User: How can a small helical binder cover a site where greasy strands and helices lie among charged side chains and exposed backbone? It has to bury the nonpolar surface without leaving polar groups stranded.

The target is a bacterial MazF family transcriptional regulator: MRRGEIYRTREAAPERGHKPGYYVVVSRDFIAAHDQIATVVCAPVYSEVLGIPTEIILEPAQGVHHRSAVRCDFLMLMFKSRLTSLVGALSSTKLRDLDLALRIALDLEVPR

The starting design is an 80-residue minibinder: SKAIREIREIFEEVLDLIPNELAFLDALQKLAQNAEDNFSQESSKKFKDVAAILQLNASPKAVRRAKREFEAVIDEVEAQ

This is the structural model for those sequences.
């Protein structure tokens, strides 16, 4: 498991009407790849695109069925065991977009 | 209640362990597990959202935000 990978859960999420959800791993690789660490932070993927700076737009090339948005304002701590199906990964360009979106969502200083 | 007291104790442990990365991450896992065991799915998610803030960034600003949001979840649980 690595930062920027996109997973589909097997189990239903109540906030999604008991449907499987898509999640992007946002924790750094030390945490995401560590065998002794059972949790990871993810950003959820939604079909509704709000057009705000804390979203990253996904297209089918990233493993989703249609245009979607990674919602960095709704970060979640998840058990890695829920992340069962790897469906894609963010490109290097989208990873840079993720870095900026997270800095905005966490109210951190944006680099020059 | 006992559930509220327990999760407060775990949250305080999380805050105390921030300088010790592996112990801090273990305490976050403990927080998430306690939330799942003792609270509704909706409340459990909110406690885990607080934990996510701290895992990504444990700066003083993020700690203040996490404390405020933790108490908001406690207030919601107590209002039920």
């Amino acid at each position: 498991m690595r930062r920027g990978e996109i997973y589909r859960t097997r189990e239903a999420a109540p906030e999604r009407g008991h449907k499987p959800g898509y999640y992007v791993v946002v924790s750094r690789d030390f945490i995401a790849a560590h065998d002794q660490i059972a949790t990871v932070v993810c950003a959820p993927v939604y079909s509704e695109v709000l057009g705000i700076p804390t979203e990253i737009i996904l297209e089918p090339a990233q493993g989703v069925h249609h245009r979607s948005a990674v919602r960095c304002d709704f970060l979640m701590l998840m058990f890695k065991s829920r992340l069962t199906s790897l469906v894609g990964a963010l490109s290097s360009t989208k990873l840079r977009d993720l870095d900026l979106a997270l800095r905005i969502a966490l109210d951190l200083e944006v680099p020059r | 209640s006992k559930a509220i007291r327990e999760i407060r104790e775990i949250f305080e442990e999380v805050l105390d362990l921030i300088p010790n990365e592996l112990a801090f991450l273990d305490a976050l896992q403990k927080l998430a597990q306690n939330a799942e065991d003792n609270f509704s799915q909706e409340s459990s998610k909110k406690f885990k959202d607080v934990a996510a803030i701290l895992q990504l960034n444990a700066s003083p600003k993020a700690v203040r935000r996490a404390k405020r949001e933790f108490e908001a979840v406690i207030d919601e649980v107590e209002a039920q």

Advisor: The binder meets that surface mainly through helices 2 and 3, with helix 4 at one edge. All structures here are modelled, and all binding effects predicted, not measured. Each candidate mutates the baseline, the best binder so far, and is compared with it.

User: Binder Lys45, in helix 3, only grazes target Met76. Is lysine 45 to aspartate likely to harm binding?

Advisor: No, it is predicted to help greatly, and it enters the baseline. Binder Asp45 and Lys48 both settle against target Met76. That packing, or the removal of the lysine, may outweigh the cost of putting an acid near target Glu15.

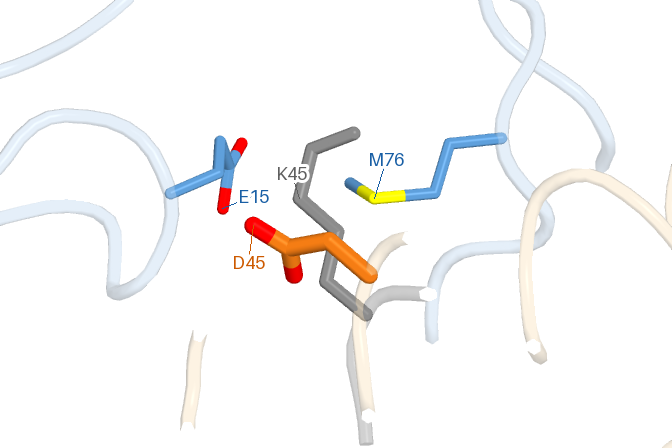
Lysine 45 to aspartate beside target Glu15 and Met76, with the old side chain gray, the new one orange and target residues blue. Only one of the repeated predictions is pictured each time, with dashes for its possible hydrogen bonds; the text goes by what most predictions agree on, which may be fewer bonds.

User: Binder Asp45 rests on target Met76, and binder Leu56, also in helix 3, on target Val26, Val41 and Leu106. Is binding preserved with aspartate 45 to alanine plus leucine 56 to isoleucine?

Advisor: No, predicted binding is reduced, so the baseline stands. Ile56 keeps the same partners, while Ala45 touches target Glu15 instead. Binder Lys48 loses its contact with target Met76 and its backbone hydrogen bond to target Leu77. Those losses may matter, but neither mutation can be blamed alone.

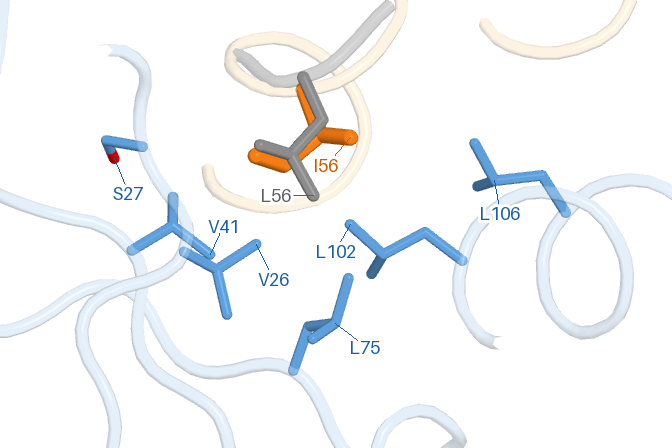
Leucine 56 to isoleucine among target Val26, Val41 and Leu106.

User: In helix 2, binder Gln29 lies against target Thr39 and Phe79. Is complex formation favoured or disfavoured by glutamine 29 to aspartate?

Advisor: Strongly disfavoured in the prediction, so Gln29 stays. No reliable binding arrangement emerges on this baseline, which leaves no new contacts to explain the result.

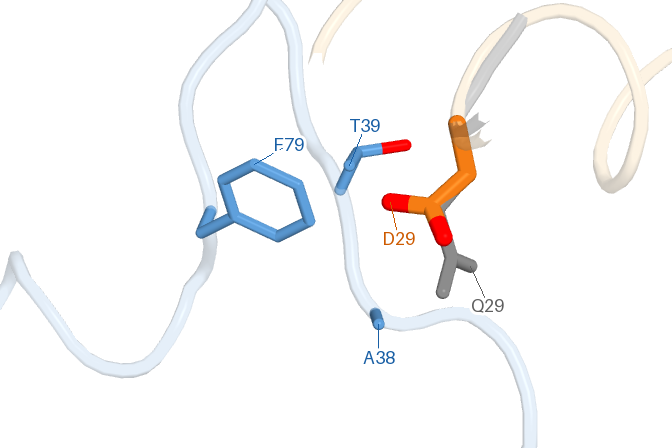
Glutamine 29 to aspartate, overlaid on the earlier pose near target Ala38, Thr39 and Phe79.

User: Binder Glu21, in helix 2, forms a salt bridge with target Arg28. Does glutamate 21 to tryptophan undermine what the baseline does well?

Advisor: Yes, predicted binding suffers badly, and the mutation is dropped. The binder's placement becomes uncertain, but a neutral ring cannot replace a charge pair, which is a plausible cause.

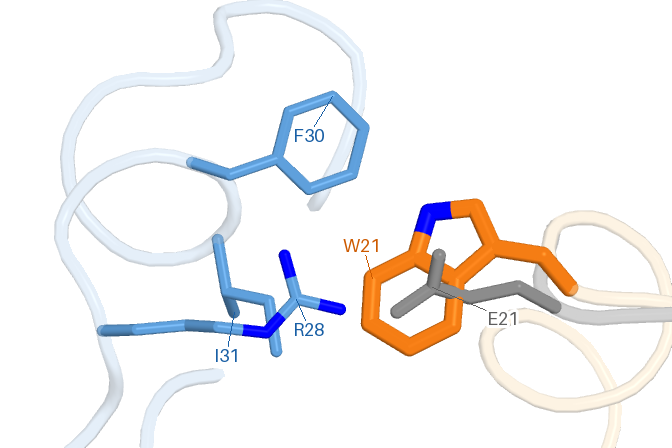
Glutamate 21 to tryptophan, overlaid on the earlier pose near target Arg28, Phe30 and Ile31.

User: In helix 3, binder Lys48 touches target Met76 and bonds backbone to backbone with Leu77. Binder Gln55 hydrogen-bonds to target Ser27 and lies against Ile31 and Val41. Do lysine 48 to histidine and glutamine 55 to asparagine tighten or loosen the modelled complex?

Advisor: They loosen it greatly, leaving no trustworthy geometry, and neither is kept. The shorter asparagine might fall short of target Ser27, though the histidine could equally be responsible.

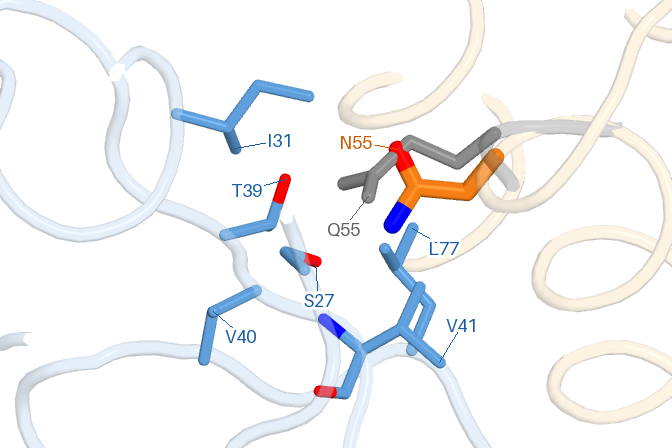
Glutamine 55 to asparagine, overlaid on the earlier pose near target Ser27, Ile31 and Val41.

User: Back at binder Gln29, against target Thr39 and Phe79, is glutamine 29 to tryptophan likely to be harmful?

Advisor: Yes, it is predicted to be very harmful, and the baseline holds. The model cannot place this candidate with confidence; perhaps the ring is too large for the space beside the target strand.

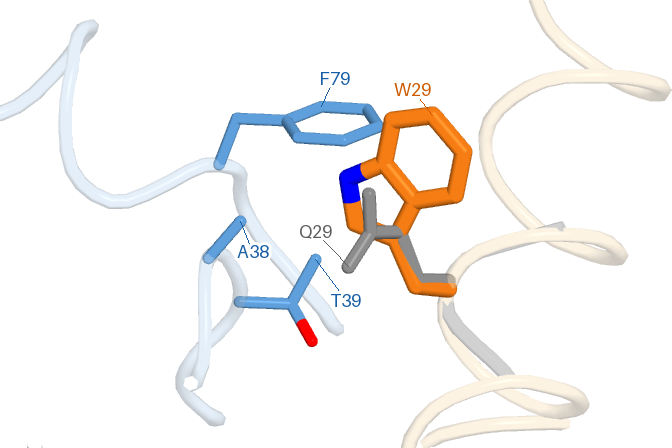
Glutamine 29 to tryptophan, overlaid on the earlier pose near target Ala38, Thr39 and Phe79.

User: Binder Leu28, in helix 2, brushes target Leu77, while binder Gln55 meets target Ser27, Ile31 and Val41. Does binding survive leucine 28 to isoleucine with glutamine 55 to glutamate?

Advisor: It is expected to fall sharply, with no dependable structure, so both are discarded. Glutamate would put a charge against nonpolar side chains, and isoleucine branches close to the helix backbone. Either could contribute.

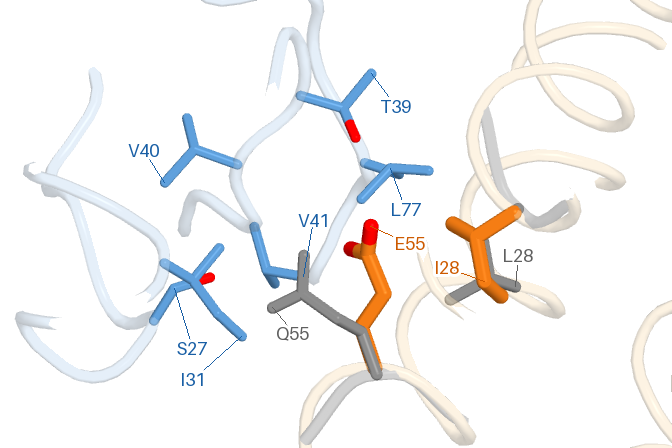
Glutamine 55 to glutamate and leucine 28 to isoleucine, overlaid on the earlier pose near target Ser27, Val41 and Leu77.

User: Binder Lys48 adjoins target Met76 and Leu77, and binder Leu56 sits among target Val26, Val41 and Leu106. Do lysine 48 to phenylalanine and leucine 56 to tyrosine favour complex formation?

Advisor: No, the prediction heavily disfavours the pair, and the baseline is unchanged. Tyrosine may overfill the leucine's space, but with an uncertain complex and paired mutations, that is conjecture.

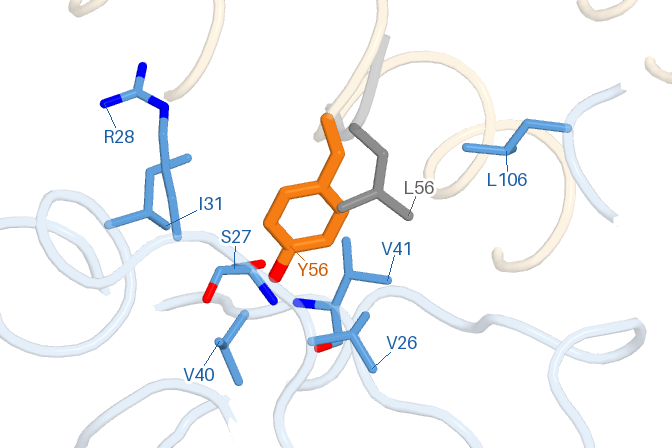
Leucine 56 to tyrosine, overlaid on the earlier pose near target Val26, Val41 and Leu106.

User: Does leucine 56 to arginine alone, in that same nonpolar patch, undermine the baseline?

Advisor: Yes, severely in the prediction, so Leu56 remains. No convincing complex appears. Burying a long, charged side chain among valines and leucine probably strips away its water with little in return.

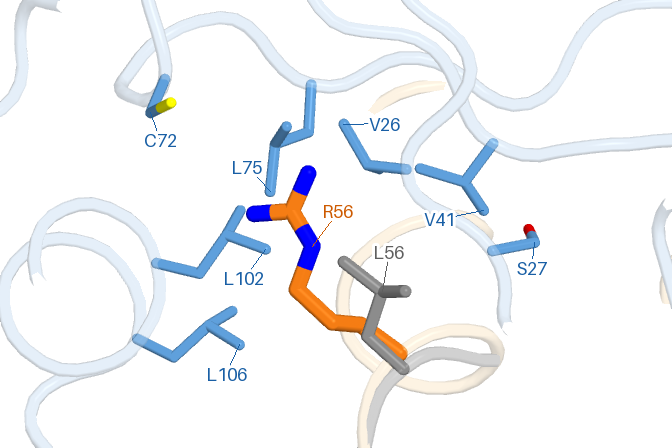
Leucine 56 to arginine, overlaid on the earlier pose near target Val26, Val41 and Leu106.

User: Binder Ala62, in helix 4, makes no lasting contact with the target. Does alanine 62 to leucine tighten or loosen the modelled complex?

Advisor: It tightens the modelled complex and joins the baseline. Leu62 reaches target Leu106, plausibly extending the hydrophobic cluster around binder Leu56. Elsewhere, binder Ala52 gains contact with target Leu77, while binder Gln29 leaves target Phe79.

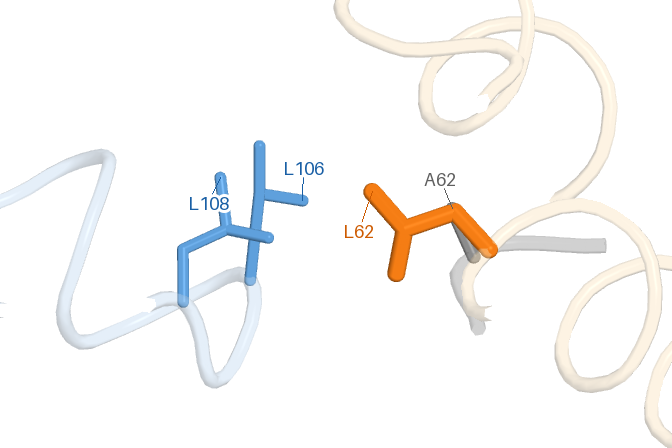
Alanine 62 to leucine beside target Leu106 and Leu108.

User: Binder Ala52, in helix 3, now nestles against target Val41, Met76 and Leu77. Is alanine 52 to isoleucine likely to hurt?

Advisor: Yes, the predicted harm is large, and alanine stays. Ile52 adds target Leu75, and binder Arg65 bonds to the backbone of target Leu106, but binder Ala32, Gln33 and Glu36 all lose target Phe79. The extra bulk seems to lever helix 2 away.

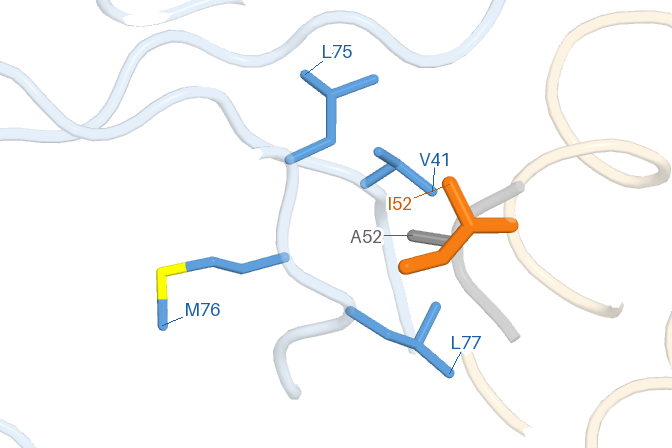
Alanine 52 to isoleucine against target Val41, Leu75, Met76 and Leu77.

User: Binder Gln29 now touches target Ala38 and Thr39, and binder Asp49, in helix 3, forms a salt bridge with target Arg16. Is binding preserved with glutamine 29 to aspartate plus aspartate 49 to serine?

Advisor: Preserved and improved, by prediction, and both carry forward. Asp29 fits against target Ile37, Ala38 and Thr39, hydrogen-bonding to the backbone of the latter two and to the Thr39 side chain. Ser49 trades the salt bridge for a hydrogen bond to the backbone of target Leu75.

These bonds may explain the gain. Yet Asp29 alone fares very poorly on the earlier baseline, so its effect appears to depend on binder Ser49, Leu62 or both, and neither new mutation earns sole credit.

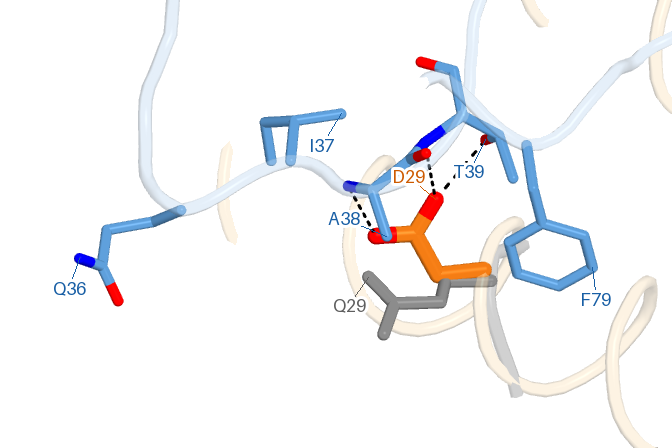
Glutamine 29 to aspartate beside target Ile37, Ala38 and Thr39.

User: Binder Asp26, in helix 2, skims target Ile37, and binder Glu71, in helix 4, has no regular target partner. Is the complex favoured or disfavoured by aspartate 26 to glutamine with glutamate 71 to glutamine?

Advisor: Neither; predicted binding is about the same, and the baseline stays. Gln26 hydrogen-bonds to the backbone of target Gln36, Gln71 remains unengaged, and binder Leu22 shifts from target Phe30 to Ile37. The new bond may do little more than replace one with water.

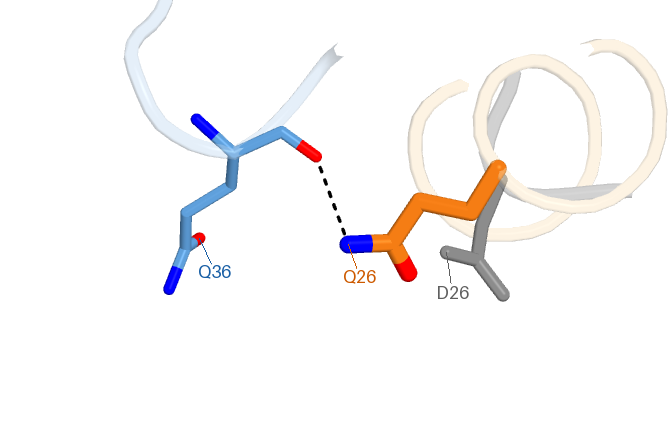
Aspartate 26 to glutamine beside target Gln36.

User: Binder Asp45 still leans on target Met76. Does aspartate 45 to glycine undermine the baseline?

Advisor: No, it keeps pace in the prediction, though it is not adopted. Gly45 has no persistent target contact, so the aspartate's packing looks dispensable here. The earlier gain may owe more to removing lysine than to adding aspartate.

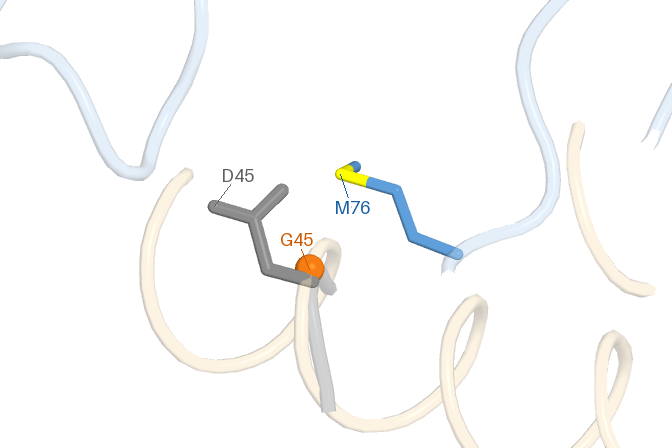
Aspartate 45 to glycine beside target Met76.

User: In helix 3, binder Gln41 has no stable target contact, while binder Ala52 meets target Val41, Leu75 and Met76. Do glutamine 41 to histidine and alanine 52 to tryptophan tighten or loosen the modelled complex?

Advisor: They loosen it, and neither is retained. His41 stays unengaged. Trp52 adds target Leu77 and a hydrogen bond to the Leu75 backbone, and binder Gln55 bonds to target Thr39. However, binder Asp45 and Lys48 leave target Met76, and the backbone bond from Lys48 to target Leu77 disappears. Bulk at position 52 again seems to displace other contacts, although it is not isolated here.

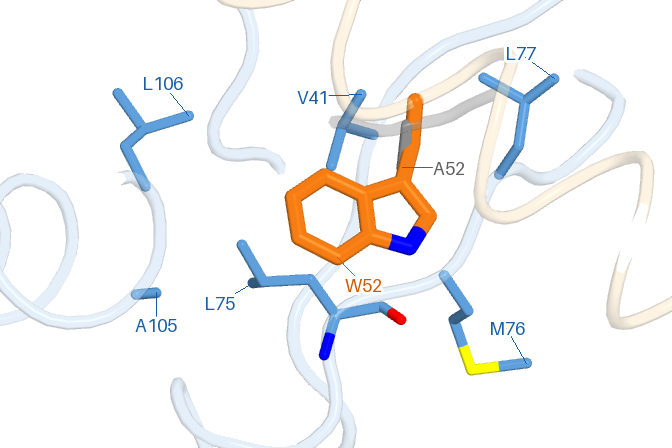
Alanine 52 to tryptophan among target Val41, Leu75, Met76 and Leu77.

User: Binder Ala32, in helix 2, rests on target Phe79. Is alanine 32 to methionine likely to harm binding?

Advisor: Yes, harm is predicted, so alanine remains. Met32 reaches target Thr39, Leu77 and Met78 as well as Phe79, while binder Lys48 loses its packing against target Leu77. The longer side chain may crowd an already close fit.

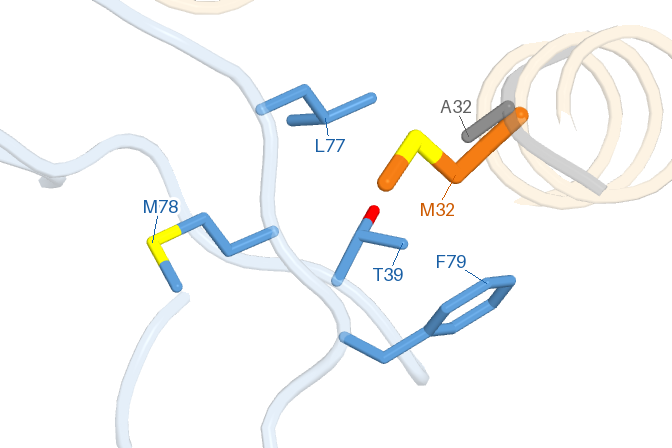
Alanine 32 to methionine against target Thr39, Leu77, Met78 and Phe79.

User: Binder Leu56 still contacts target Val26, Val41 and Leu106. Is binding preserved with leucine 56 to histidine?

Advisor: No, computed binding drops steeply, and leucine is kept. The candidate has no well-defined placement; a polar, flat ring presumably suits this aliphatic patch poorly.

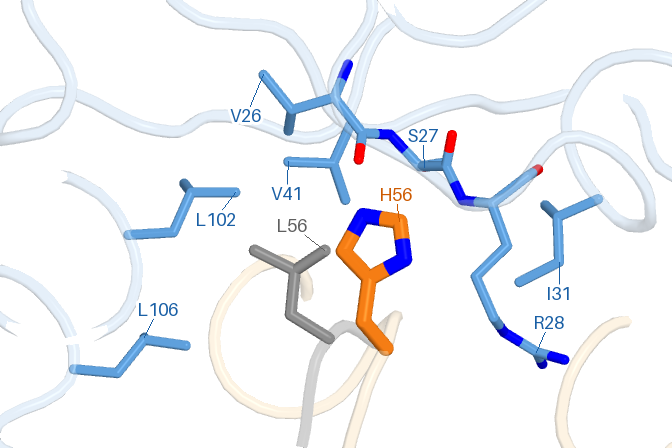
Leucine 56 to histidine, overlaid on the earlier pose near target Val26, Val41 and Leu106.

User: Which candidate ranks best overall?

Advisor: The one combining lysine 45 to aspartate, alanine 62 to leucine, glutamine 29 to aspartate and aspartate 49 to serine. Its predicted binding is far better than the starting design's, and its interface is modelled with confidence.

Its sequence is: SKAIREIREIFEEVLDLIPNELAFLDALDKLAQNAEDNFSQESSDKFKSVAAILQLNASPKLVRRAKREFEAVIDEVEAQ

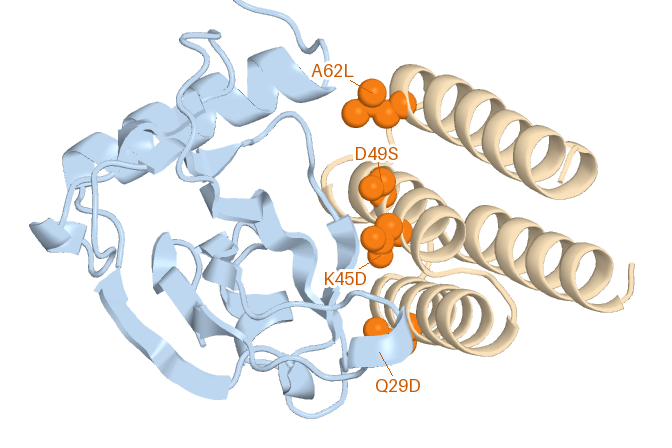
The whole final complex, with the target pale blue, the binder pale orange and side chains that differ from the start as orange spheres.

User: What does this target want from a binder?

Advisor: The predictions favour leucines at binder positions 56 and 62, together covering target Val26, Val41 and Leu106. They favour alanine at positions 32 and 52, where the helices approach the target strands and larger residues make more local contacts yet fare worse.

Around that core, they favour binder Glu21 paired with target Arg28, and binder Asp29 with Ser49, bonding to target backbone in a design that also carries Leu62. The best candidate retains binder Gln55 against target Ser27 and the backbone bond from binder Lys48 to target Leu77, though neither position is varied alone. Binder position 45 accepts aspartate or glycine.

The predictions argue against lysine at binder position 45, tryptophan at 21 or 29, charged or polar aromatic side chains at 56, and added bulk that gains contacts in one place by disturbing the fit in another.